Engineer: This site on bacterial L-asparaginase 1 has exposed leucines on a helix, bordered by charged and polar groups. A partner has to cover greasy surface without stranding those groups away from water. Ours is a 64-residue minibinder.

Target sequence: MAKPTPDPFRVALISTGGTIEKTYDELHGVLTNEVSVLDVMLARLELSVQIERVTLMNKDSLEMTEEDHKLIAETALHKAREFDGVIIVHGTDRLAVTGEVIYAMDPKPRVPVILTGAMRPYELRTSDAMQNLVEALLAVQLARRGVFVAMHNRLLAFPGVRKDVEKGMFVKE

Starting binder: MSRPQKWRNYVKDKIVKKLSPYKKKDPKYFKKAVKYLNRLVDDDSDDDVDGGVVFTHLALLYFG

Modelled complex:
Amino acid sequence: MAKPTPDPFRVALISTGGTIEKTYDELHGVLTNEVSVLDVMLARLELSVQIERVTLMNKDSLEMTEEDHKLIAETALHKAREFDGVIIVHGTDRLAVTGEVIYAMDPKPRVPVILTGAMRPYELRTSDAMQNLVEALLAVQLARRGVFVAMHNRLLAFPGVRKDVEKGMFVKE
Amino acid sequence: MSRPQKWRNYVKDKIVKKLSPYKKKDPKYFKKAVKYLNRLVDDDSDDDVDGGVVFTHLALLYFG
């Protein structure tokens, strides 16, 4: 008799833009790339989770309005009611703003809500994009209820998260 | 046991299984990695979790 496995873990992966999603064409030229960098990264992983992609926006986070942050937070918390975990791919400059908005709306969501991004685009040899994606995918499956950023070997809980621009990483205050 | 806790236990068990060679080869690393996993899954922890290279290594072991 085969050993039973649990039902698939369902993750809503919400795309909002940022360096983690940038293609070569967006960084270097006008020719369109019809393959999402995020899809390329996901395809390299042996995933046991079921991912639903939610393409919400594609913005430089410095250009996000208060309404953009609110829309992201509302979408994430709505998905948190349906899914086993939520990941938000986000530009790093205002990622902490979005995280604090989520936390203010619900300090302890039903499931983990994980924000991540990248300081350097996937196509660079020094890129952190793949590392941060795999860390977020692990964190969403293991973490307690809460709102977190997963990046650079750290899982930091909101509230009190900020980007340390000099170090190029997120820290707790 | 709740569904999220059942899944967390399932993932944790798979990672520990892949860590099993370290039990003899590097017992200090094995203890560190299991301790980090336990902190990740602890519903009562308010601590931030900084695993150093352990977090990335566990992710790579799990995914592939």

Analyst: Every structure and binding outcome we discuss comes from computation, not experiment.

Engineer: What happens with glutamate in place of the binder's Asp47?

Analyst: Predicted binding is improved. The loop aspartate only grazes target Arg144, whereas the glutamate hydrogen-bonds to it through its backbone. Binder Arg39 gains a similar bond, while Asp48 loses its salt bridge to target Lys172. The benefit may come from how the loop settles, since the charge is the same. Glu47 is carried forward.

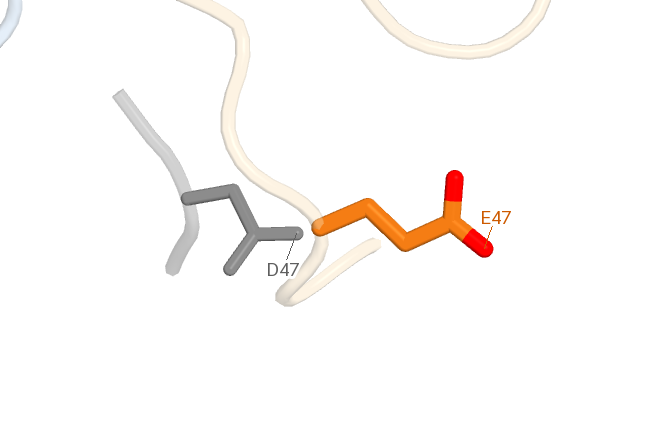
Glutamate in place of Asp47, with the old binder laid onto the new pose, the old side chain gray and the new orange; target residues, blue in close-ups, are too distant to appear. In every panel, a dashed line is a polar contact in that particular model; the description keeps to bonds found in a majority of the models.

Engineer: On that background, what about tryptophan in place of Tyr10, with valine in place of Arg39?

Analyst: This mutant comes out ahead in the prediction and becomes the best design so far. In the binder's first helix, Trp10 lies against target Met1 through Pro4, as tyrosine did, and adds hydrogen bonds to the backbones of Met1 and Ala2. In the second helix, Val39 keeps the backbone bond to target Arg144. This comparison alone cannot divide the credit.

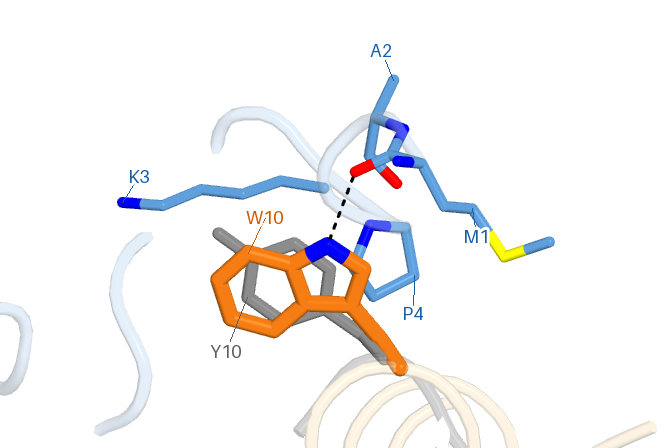
Tryptophan in place of Tyr10, with target Met1, Ala2, Lys3 and Pro4.

Engineer: And alanine in place of Val41?

Analyst: Predicted binding is reduced. Valine, in the second helix, rests against target Leu142, which alanine's lone methyl group scarcely reaches. The leucine is probably left less well covered, so Val41 stays.

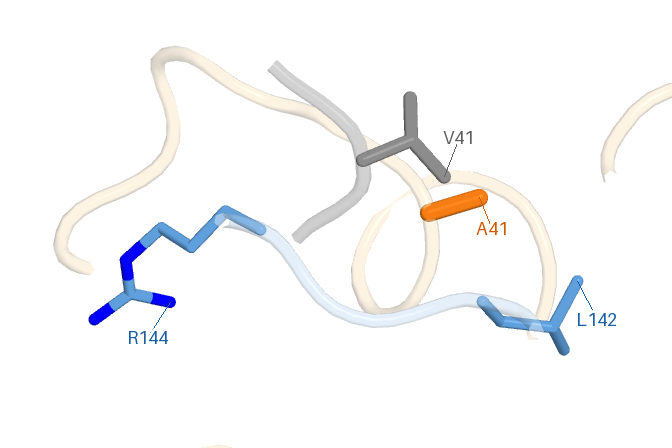
Alanine in place of Val41, with target Leu142 and Arg144.

Engineer: Suppose tyrosine goes back in place of Trp10.

Analyst: Predicted binding is essentially unchanged, although tyrosine here makes no lasting contact with the target's N-terminus. Tryptophan's contacts therefore look dispensable, and the earlier gain points toward Val39, for reasons the contacts don't reveal. The best design so far retains Trp10.

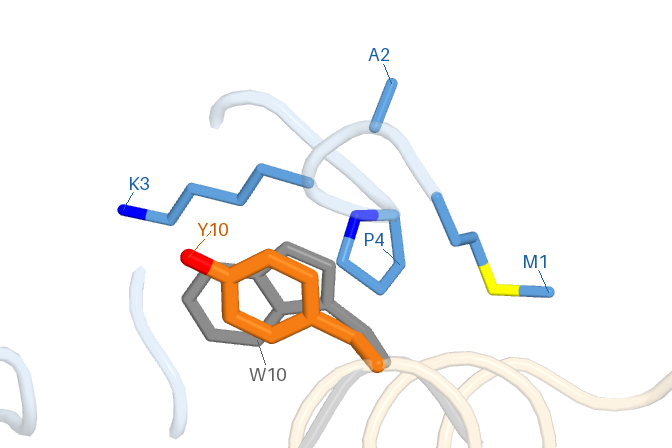
Tyrosine in place of Trp10, with target Met1 through Pro4.

Engineer: How about aspartate in place of Arg8, together with methionine in place of Phe63?

Analyst: The pair comes out far behind in the prediction and is dropped. Arg8, in the first helix, lies along target Leu142, Ala143 and Arg144 and hydrogen-bonds to the Ala143 backbone. The short, acidic aspartate only brushes Gln141 and Leu142. In the third helix, Met63 keeps phenylalanine's contacts with target Val134, Leu137 and Leu138, adding Leu47 and a backbone bond with Glu46. The binder also shifts, and its Arg3 loses hydrogen bonds to the target. Losing Arg8 is a plausible cause, but neither substitution is isolated.

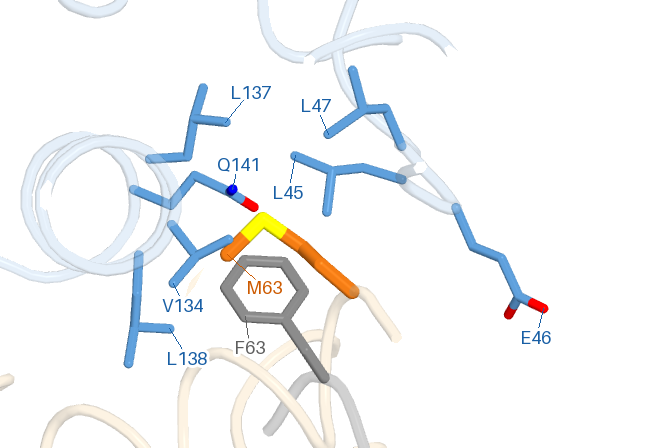
Methionine in place of Phe63, with target residues including Glu46, Leu47, Val134, Leu137 and Leu138.

Engineer: What does phenylalanine do in place of Val41?

Analyst: It is predicted to impair binding severely. The ring still meets target Leu142, but the first helix's contacts rearrange: binder Arg3 loses target Thr5 and Asp7, and binder Trp7 trades Lys3 for Pro6 through Pro8. The ring may not fit valine's space without disturbing the rest of the interface. Valine stays.

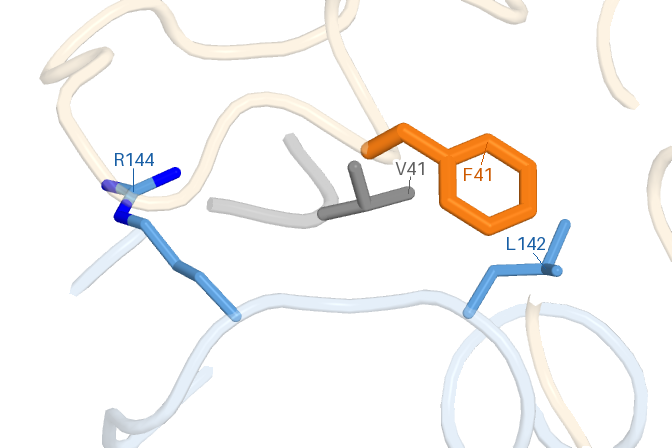
Phenylalanine in place of Val41, with target Leu142 and Arg144.

Engineer: Next door, what about isoleucine in place of Leu40?

Analyst: The two come out about level in the prediction, and leucine is retained. Leu40 nestles against target Leu142, Ala143 and Leu155, with a bond between its backbone and that of Arg144. Isoleucine gives up only Ala143, so an equally large hydrocarbon with different branching seems sufficient.

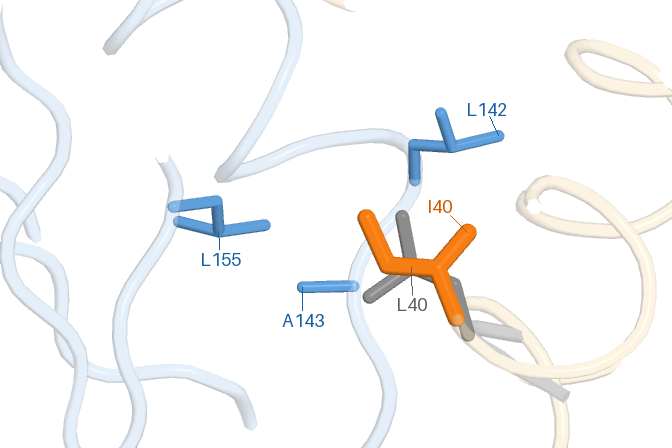
Isoleucine in place of Leu40, with target Leu142, Ala143 and Leu155.

Engineer: And aspartate in place of Leu40?

Analyst: Predicted binding is sharply reduced, so leucine remains. Aspartate holds none of those contacts steadily, and binder Leu37 also loses target Leu142. A carboxylate is costly to strip of water, and the target's leucines offer it no hydrogen bonds in return, which probably explains why this patch loosens.

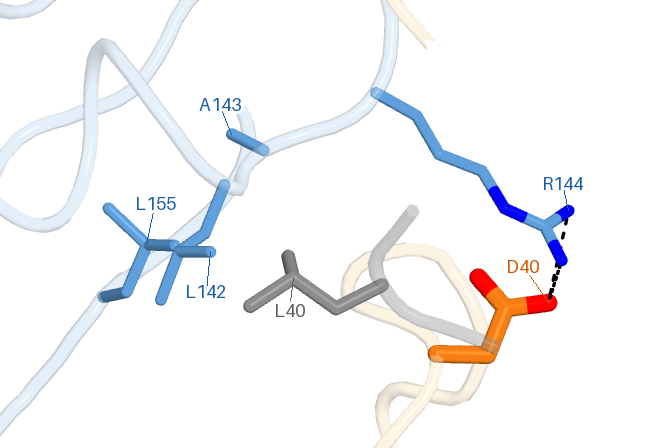
Aspartate in place of Leu40, with target Leu142, Ala143, Arg144 and Leu155.

Engineer: Take arginine in place of Trp7, plus tyrosine in place of Trp10.

Analyst: That mutant falls behind in the prediction and is set aside. Trp7, in the first helix, spreads across target Lys3, Pro4, Thr5, Phe9 and Gln141, hydrogen-bonding to the glutamine. Arginine keeps only Phe9 of these, while bonding to the backbones of Asp7 and Pro8. Tyr10 again has no stable contact. Since that tyrosine alone makes little difference, Arg7 is the likely cause, perhaps because a thin, charged chain cannot replace a broad ring.

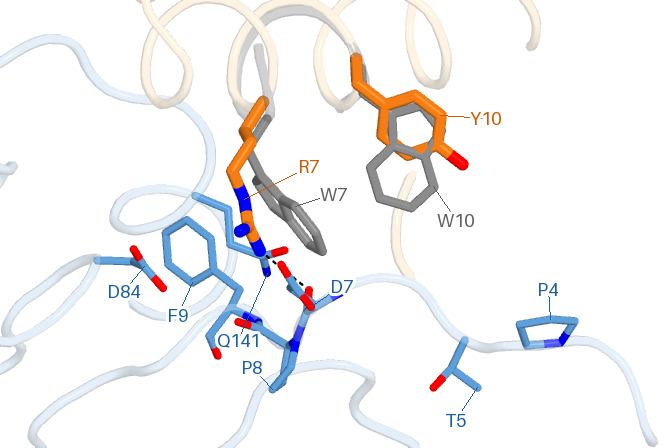
Arginine in place of Trp7 and tyrosine in place of Trp10, with target residues including Pro4, Asp7, Pro8, Phe9 and Gln141.

Engineer: What about methionine in place of Leu40 and proline in place of Asp50?

Analyst: Predicted binding is about the same, and neither is adopted. Like isoleucine, Met40 keeps target Leu142, Leu155 and the Arg144 backbone bond, consistent with a need for a nonpolar side chain. In the loop, Pro50 loses aspartate's contact with target Leu156, but binder Asp48 picks it up, which may compensate.

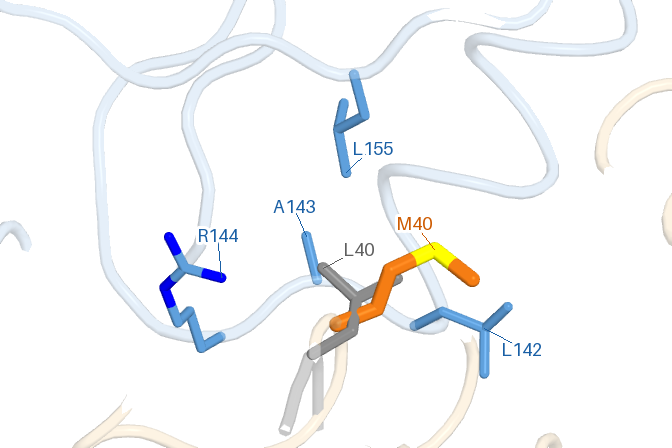
Methionine in place of Leu40, with target Leu142, Ala143, Arg144 and Leu155.

Engineer: How does tryptophan fare in place of Val41?

Analyst: It comes out behind in the prediction, so valine is kept. For all its bulk, tryptophan merely skims target Leu142 and Arg144, and the first helix's contacts rearrange again. With alanine and phenylalanine also behind, the position seems to suit valine's compact shape. The contacts don't explain why phenylalanine costs more than tryptophan.

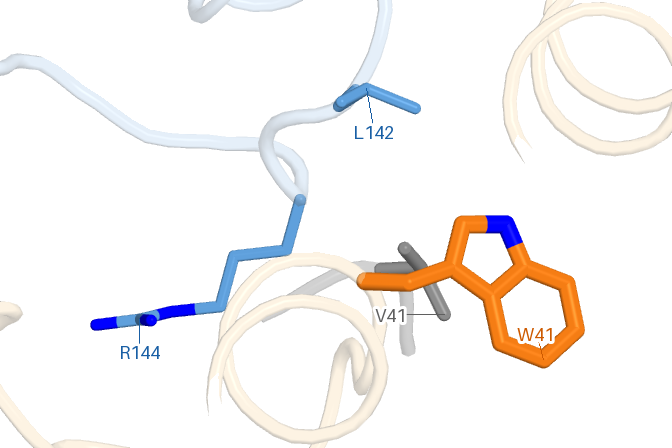
Tryptophan in place of Val41, with target Leu142 and Arg144.

Engineer: Consider alanine in place of Lys6, with isoleucine in place of Phe55.

Analyst: Together they leave predicted binding roughly unchanged. Ala6, in the first helix, touches target Pro4 just as lysine does. In the third helix, Ile55 keeps target Leu138 and Asn153 and adds Arg154, but loses Glu135, Ala139, Leu155 and a backbone bond to Asn153. A smaller hydrophobe that still covers Leu138 may suffice, though the two substitutions could offset each other. Neither is carried forward.

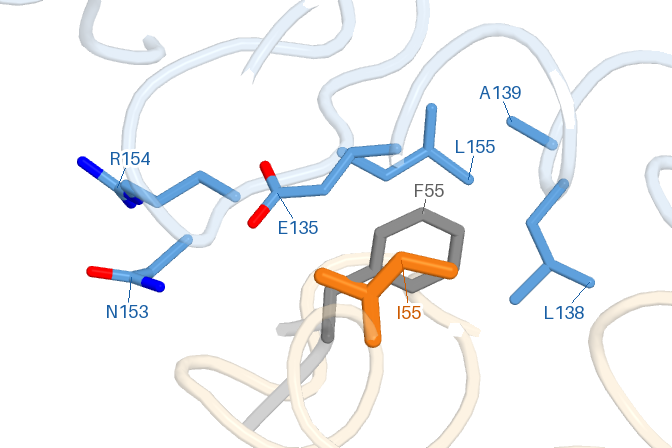
Isoleucine in place of Phe55, with target Glu135, Leu138, Ala139 and Asn153 through Leu155.

Engineer: And methionine in place of Ala59?

Analyst: The prediction shows no real change, so alanine stays. Ala59, in the third helix, touches target Leu138, while methionine reaches Val134 and Glu135 instead. There appears to be room for a longer, flexible, uncharged chain, but no net reward.

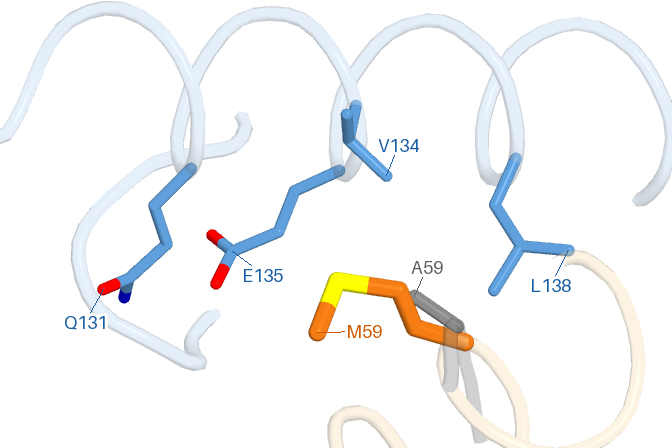
Methionine in place of Ala59, with target Gln131, Val134, Glu135 and Leu138.

Engineer: What about asparagine in place of Val54?

Analyst: It is predicted to improve binding, and Asn54 joins the best design so far. Either residue, in the loop just before the third helix, contacts target Asn153. The differences lie next door: binder Phe55 gains target Leu142 and its backbone now pairs with the backbone of Asn153, while binder Thr56 loses a backbone bond to that residue. Asparagine accepts backbone angles that valine resists, which may let the helix seat better.

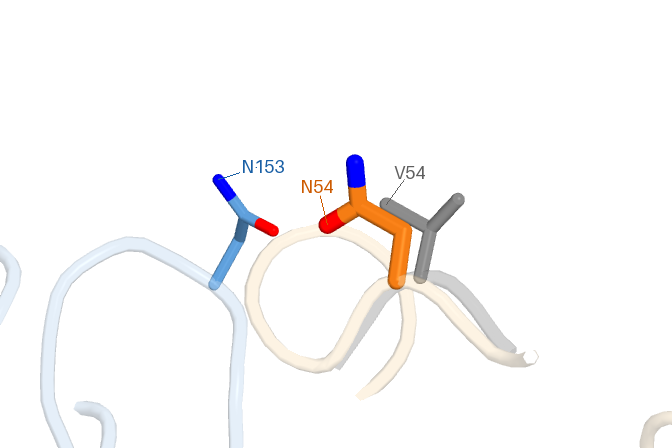
Asparagine in place of Val54, with target Asn153.

Engineer: From there, what does glutamate do in place of Ala59?

Analyst: Predicted binding is greatly reduced. Alanine now only lightly touches the target helix. Glutamate presses against its Leu138 and Glu135, bringing two negative charges together, and binder Phe55 loses target Leu142. Since methionine is tolerated in the preceding background, repulsion is a likelier cause than size. Ala59 is retained.

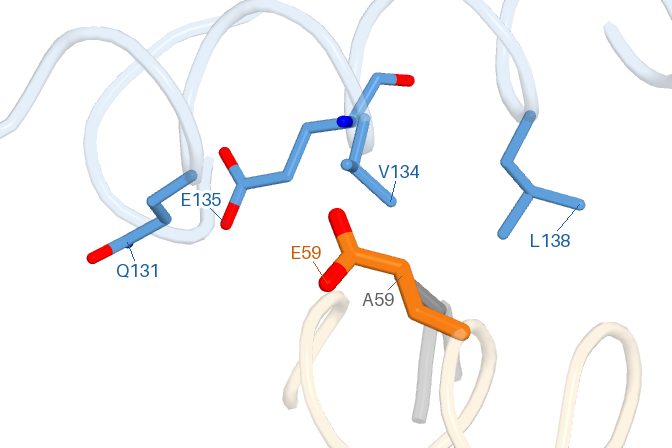
Glutamate in place of Ala59, with target Gln131, Val134, Glu135 and Leu138.

Engineer: And glycine in place of Phe63?

Analyst: This mutant comes out far behind in the prediction and is not kept. The ring covers target Val134, Leu137 and Leu138, whereas glycine makes no persistent contact, and binder Ile15 loses Leu138 too. Uncovering that nonpolar patch is the probable cost, and glycine may also fray the helix end.

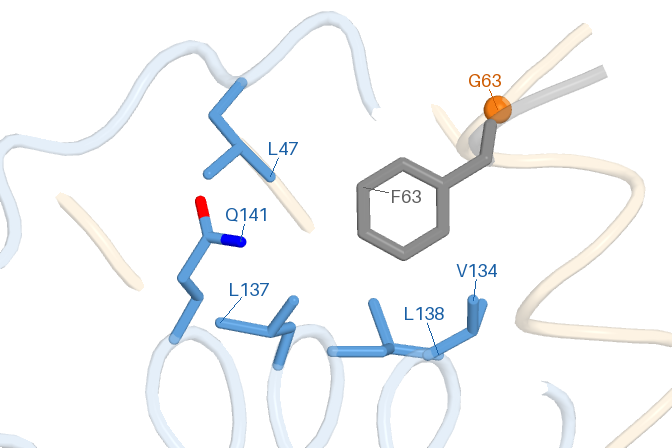
Glycine in place of Phe63, with target Leu47, Val134, Leu137, Leu138 and Gln141.

Engineer: Which design is best overall?

Analyst: The one carrying Trp10, Val39, Glu47 and Asn54. It comes out far ahead of the start in the prediction, with a confidently modelled interface.

Its sequence: MSRPQKWRNWVKDKIVKKLSPYKKKDPKYFKKAVKYLNVLVDDDSDEDVDGGVNFTHLALLYFG

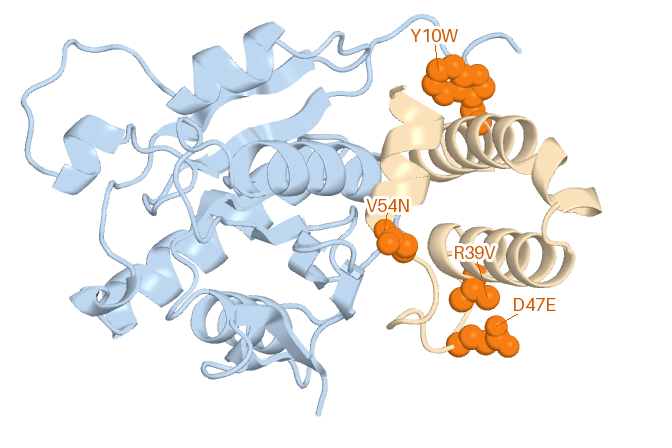
The whole final complex, with the target pale blue, the binder pale orange and side chains that differ from the start as orange spheres.

Engineer: So what does this target want from a binder?

Analyst: The predictions favor well-fitted nonpolar cover for the target helix from Val134 to Leu142. On the binder, that means valine at 41, a chain such as leucine, isoleucine or methionine at 40, and a large hydrophobe like phenylalanine at 63. They also favor tryptophan at 7, against target Phe9 and Gln141, and, less certainly, arginine at 8. Around that core they prefer Glu47, Asn54 and probably Val39, near backbone hydrogen bonds to target Arg144 and Asn153. Binder positions 6, 10, 50 and 55 appear more forgiving. The predictions argue against alanine or an aromatic ring at 41, an acid at 40, arginine at 7, glycine at 63, and a negative charge at 59 beside target Glu135.